Mutating a minibinder against 7,8-dihydroneopterin aldolase

The target was 7,8-dihydroneopterin aldolase from Bacillota, an enzyme of folate biosynthesis. The site was a helical surface rich in aspartates, together with the adjoining loops.

Target sequence: MAKIMLNDMEFITKHGACPHEYEFDQKFKVDVFMYTDCVLEAGATDDLSLTINYADAYDVVADIMYGDHVDLLETLAFRIGTDLLNTYAVIDKVKVEVRKMQPPITGFNGTAAVEVTIKR

Starting minibinder, 89 residues: MTREQMRRVAREAAAESPELAEIVEVARAWGLDAAQILVNVGAGQNGEKFRETRQAMRARGMTWDQTSAVLNTISANRDVIRRAARRNQ

All structures and binding effects described here were computed, and none was checked by experiment.

In the starting model, binder helix 4 paired R51, R54 and R58 with target aspartates and set F50 against the target surface. Binder helix 5 contributed W64, N72, S75 and R78, while Q45, in the loop before helix 4, reached target residues 88 to 90. Each mutant was made from the best design so far, called the baseline, and compared with it.

1. Predicted affinity with R51->T was severely compromised. Binder R51 had lain against target D59, V60 and D63, forming salt bridges with both aspartates. Threonine has neither that reach nor that charge, but the mutant could not be placed reliably, so the cause remained uncertain.

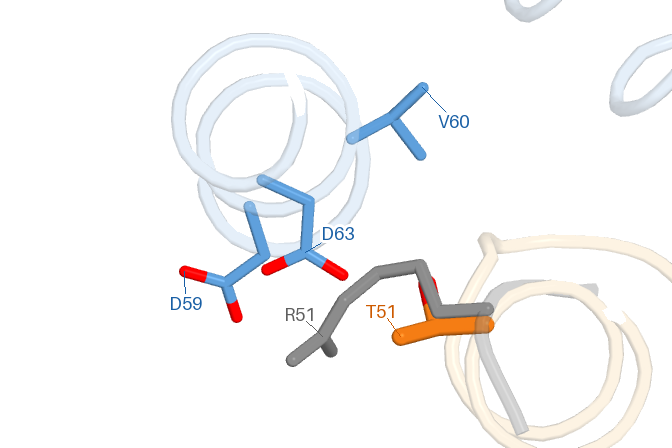
R51->T overlaid on the baseline pose, with the old side chain in gray, the new one in orange and target D59, V60 and D63 in blue. Only one of the repeated predictions is pictured each time, with dashes for its possible hydrogen bonds; the discussion ignores those that don't recur across predictions.

2. Introducing F50->Q impaired predicted binding. The ring had rested on target D83, N86 and T87, whereas glutamine kept only T87. Binder R54 and W64 gained contacts, but binder Q45 lost its hold on the target loop. A broad aromatic face probably covered this patch better than a flexible amide.

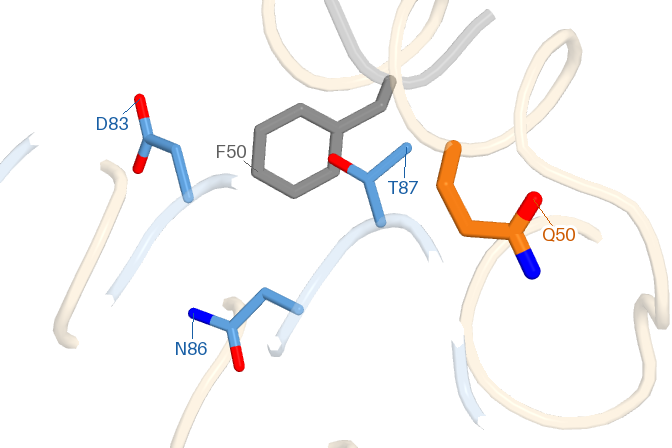
F50->Q beside target D83, N86 and T87.

3. For Q45->W with R51->A, the computed result was a large loss relative to the baseline. The binder shifted, leaving W45 only grazing target D59 and A51 against target D63 and Y66, without salt bridges. Binder S75 also let go of target N86. Neither mutation could be blamed separately.

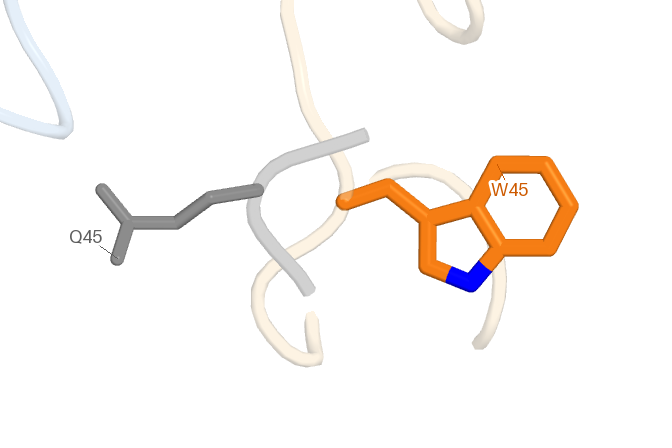
Q45->W with the old binder overlaid on the new pose and no target residue near enough to draw.

4. The mutant carrying N46->L and G47->M was modelled as a much weaker binder and had no dependable pose. Binder N46 had only brushed target D56 and T87, while the G47 backbone had hydrogen-bonded to that aspartate. Added bulk at the start of helix 4 may have prevented a close approach.

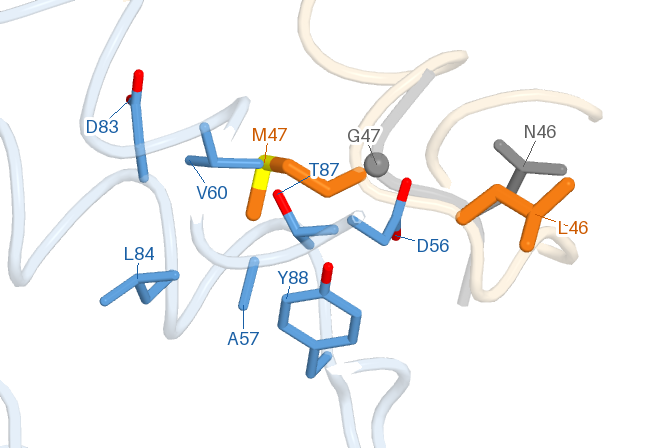
N46->L and G47->M overlaid on the baseline pose, near target residues including D56, V60, L84 and T87.

5. With N46->Y, expected affinity fell sharply, and no convincing complex emerged. The marginal contacts of binder N46 did little to explain so large an effect. Perhaps the loop needed asparagine for its shape, or had no room for a ring.

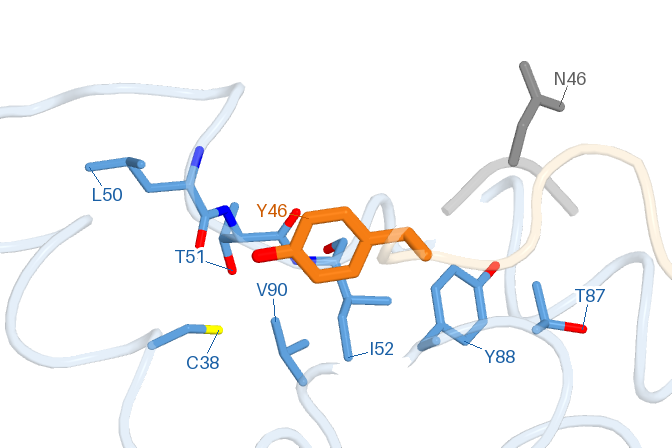
N46->Y overlaid on the baseline pose, near target residues including L50, I52, T87 and Y88.

6. Introduced together, R51->N and R78->T greatly weakened predicted binding. Binder N51 touched target D63 and hydrogen-bonded to the D59 backbone, but could not form salt bridges. Binder T78 lost the arginine's contacts with target N86 and A89, and Q45 lost its hydrogen bonds to the target loop. Either mutation, or both, could have been responsible.

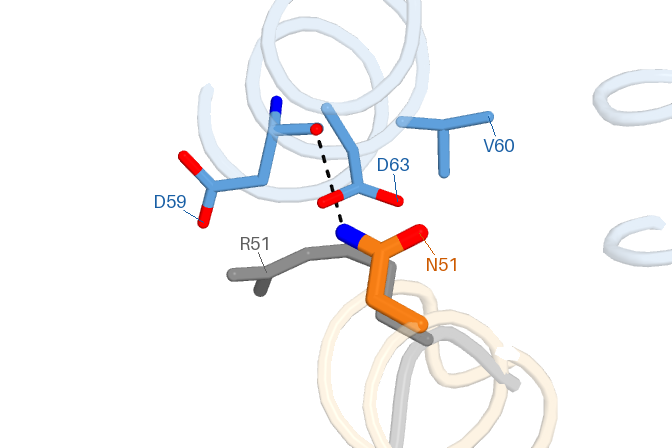
R51->N beside target D59, V60 and D63.

7. For R58->A, computed binding fell far below the baseline. Binder R58 had formed a salt bridge with target D68, and the alanine mutant had no reliable placement. That suggested the charge pair helped anchor this end of helix 4.

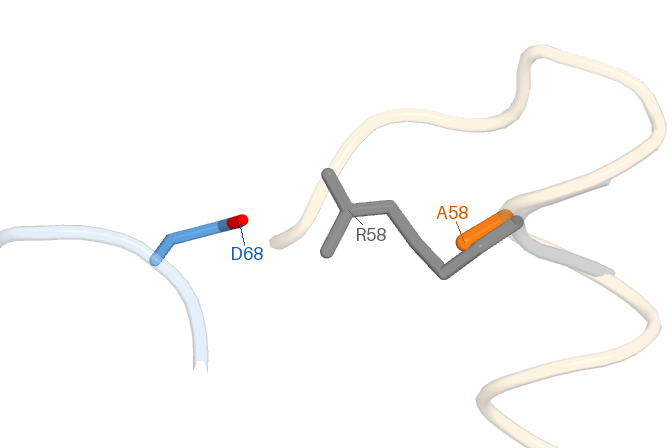
R58->A overlaid on the baseline pose beside target D68.

8. The R51->V mutant, modelled with the target, seemed about as good a binder as the baseline and was not kept. Valine gave up both salt bridges but still lay against target V60 and D63. Nonpolar packing may have compensated, which would also fit the poor showing of the similarly shaped but polar threonine.

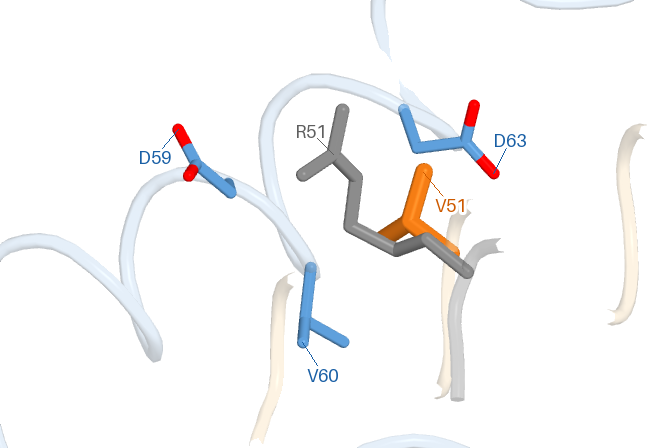
R51->V beside target D59, V60 and D63.

9. Predicted affinity with R78->V was greatly reduced. Binder R78 had hydrogen-bonded to the backbone of target N86 and leaned on A89, while valine made no lasting contact. It was presumably too short to reach, and its side chain had no hydrogen-bond donor.

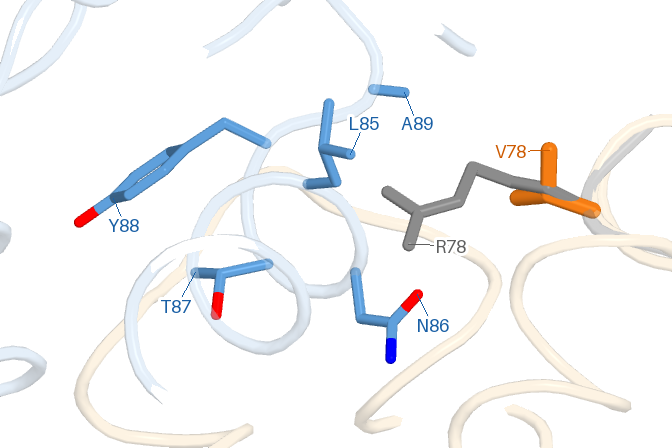
R78->V beside target residues L85 through A89.

10. Adding M6->K and T67->S improved predicted binding, and this mutant became the baseline. Neither binder position, in helices 1 and 5 respectively, had a steady target contact before or after. The contacts therefore did not explain the gain, and neither mutation could be credited alone.

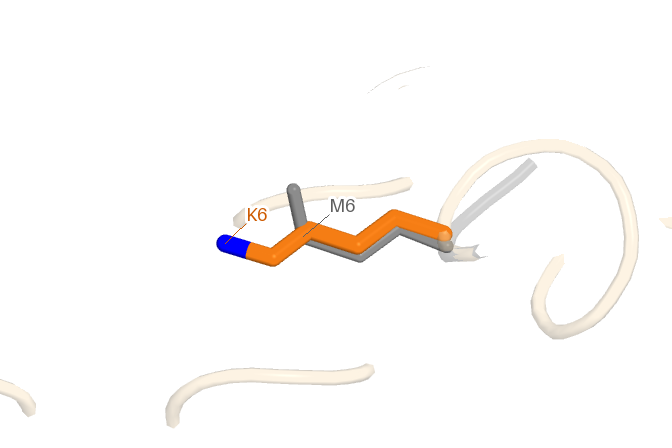
M6->K, with no target residue near enough to draw.

11. For R58->K, the computed result was rough parity with the new baseline, so arginine stayed. Lysine preserved the salt bridge to target D68, and binder R78 added a hydrogen bond to the backbone of target T87. Set beside the alanine result, this suggested that either long, positive side chain would serve.

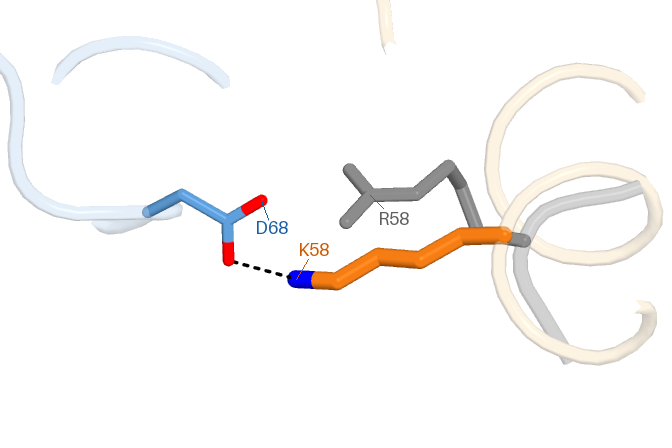
R58->K beside target D68.

12. The R51->P mutant appeared to be a far weaker binder in the model. Proline touched only target D59, and binder Q45 lost its contacts with target Y88, A89 and V90. New contacts, including a salt bridge from binder R58 to target D63, did not compensate. Proline lacks a backbone NH and may also have distorted helix 4.

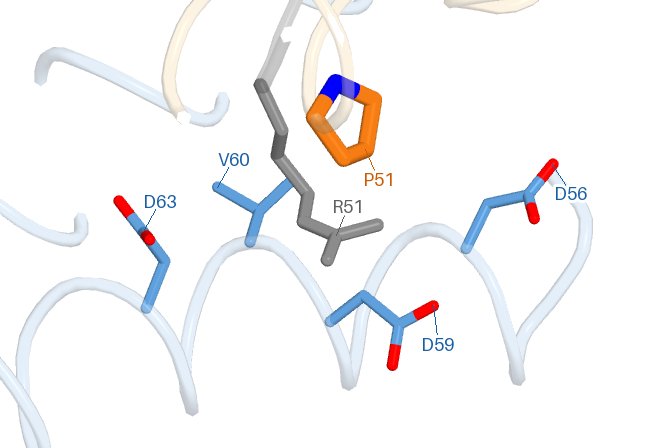
R51->P beside target D56, D59, V60 and D63.

13. Expected affinity with E48->R improved, and the mutation was carried forward. Binder E48 no longer had its initial backbone bond to target D56 in this baseline, and arginine made no steady contact either, although binder Q45 gained packing against target A89. Replacing a negative charge with a positive one near an acidic surface plausibly helped through longer-range electrostatics.

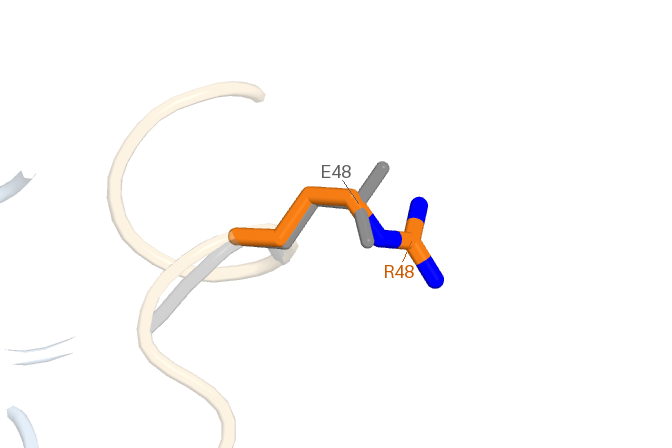
E48->R, with no target residue within drawing range.

14. Introducing R58->M badly impaired predicted binding. Methionine merely skimmed target D68, where arginine had formed a salt bridge. Since methionine is long but neutral, and lysine had been tolerated, charge looked like the essential property here.

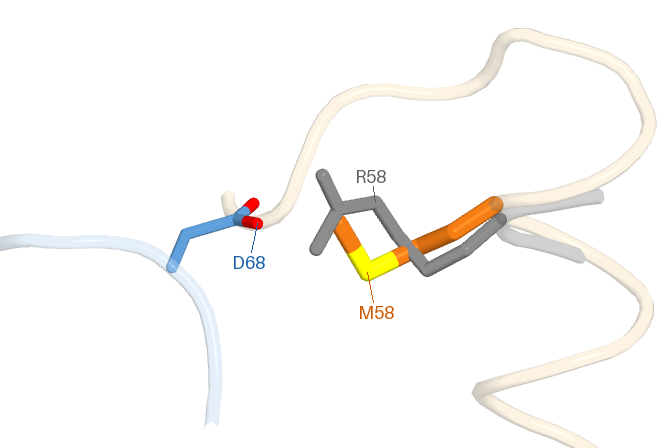
R58->M beside target D68.

15. For R54->M, the result was a steep loss of computed binding, with no trustworthy pose. Binder R54, in helix 4, had paired with target D83. Removing its charge probably left that aspartate without a partner in the interface.

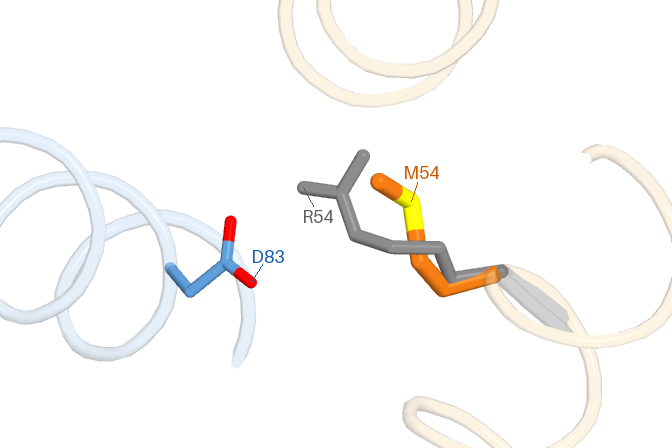
R54->M overlaid on the baseline pose beside target D83.

16. The Q45->N mutant was modelled as a stronger binder and became the baseline. Glutamine had packed against target Y88, A89 and V90 and hydrogen-bonded to the backbone of the last two. Now the loops met backbone to backbone, binder N45 with target T87 and binder G44 with target A89. The shorter side chain may have allowed this pairing, which apparently outweighed the lost salt bridge between binder R51 and target D59.

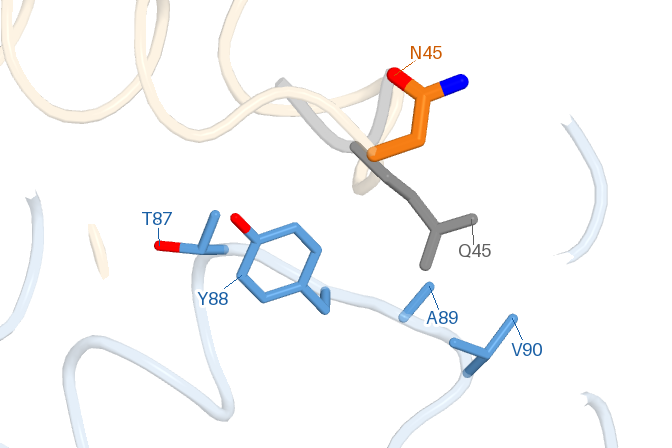
Q45->N beside target T87, Y88, A89 and V90.

17. Predicted affinity with R54->H dropped heavily. Histidine, mostly uncharged at neutral pH, replaced the salt bridge to target D83 with a hydrogen bond. Both backbone-to-backbone loop bonds disappeared, as did the bond from binder S75 to target N86, although binder N45 and W64 found other contacts. Together with the methionine result, this pointed to a need for positive charge.

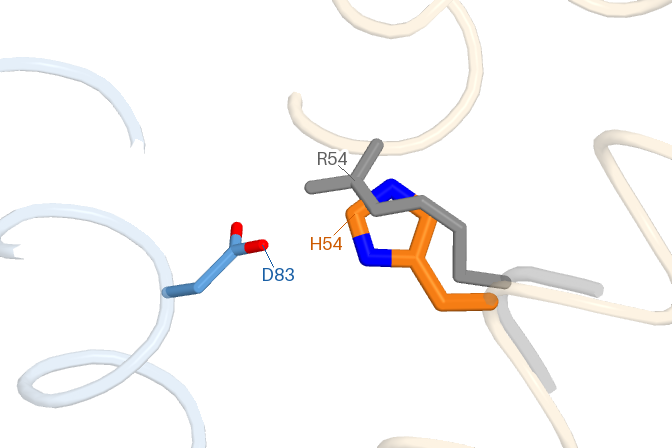
R54->H beside target D83.

The best design was mutant 16, which carried M6->K, Q45->N, E48->R and T67->S. It was predicted to bind far better than the start, with a confidently modelled interface.

Final sequence: MTREQKRRVAREAAAESPELAEIVEVARAWGLDAAQILVNVGAGNNGRKFRETRQAMRARGMTWDQSSAVLNTISANRDVIRRAARRNQ

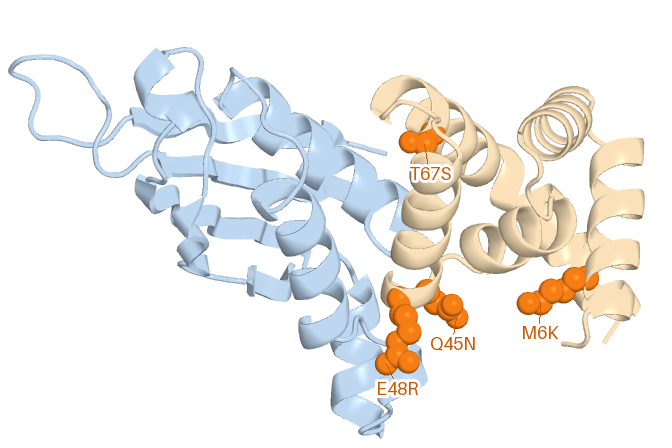
The whole final complex, with the target in pale blue, the binder in pale orange and the side chains that differ from the start as orange spheres.

For this target, the predictions favored positive charge along binder helix 4, with arginine at 54 for target D83 and arginine or lysine at 58 for target D68. Arginine also beat glutamate at 48 without a steady contact. Binder position 51 accepted arginine or valine against target V60 and D63, and position 50 preferred phenylalanine to glutamine over target D83, N86 and T87.

On binder helix 5, the models favored the reach and hydrogen bonding of R78 toward the target N86 backbone. Binder W64 lay against target I64, R79 and D83, binder N72 and S75 bonded to target N86, and helix 4's Q55 bonded to target D63, but none of these four was varied. In the binder loop, asparagine was preferred at 45, where it came with backbone pairing to the target.

The predictions argued against neutral replacements at binder positions 54 and 58, threonine or proline at 51, a short side chain at 78, and bulky residues around 46 and 47.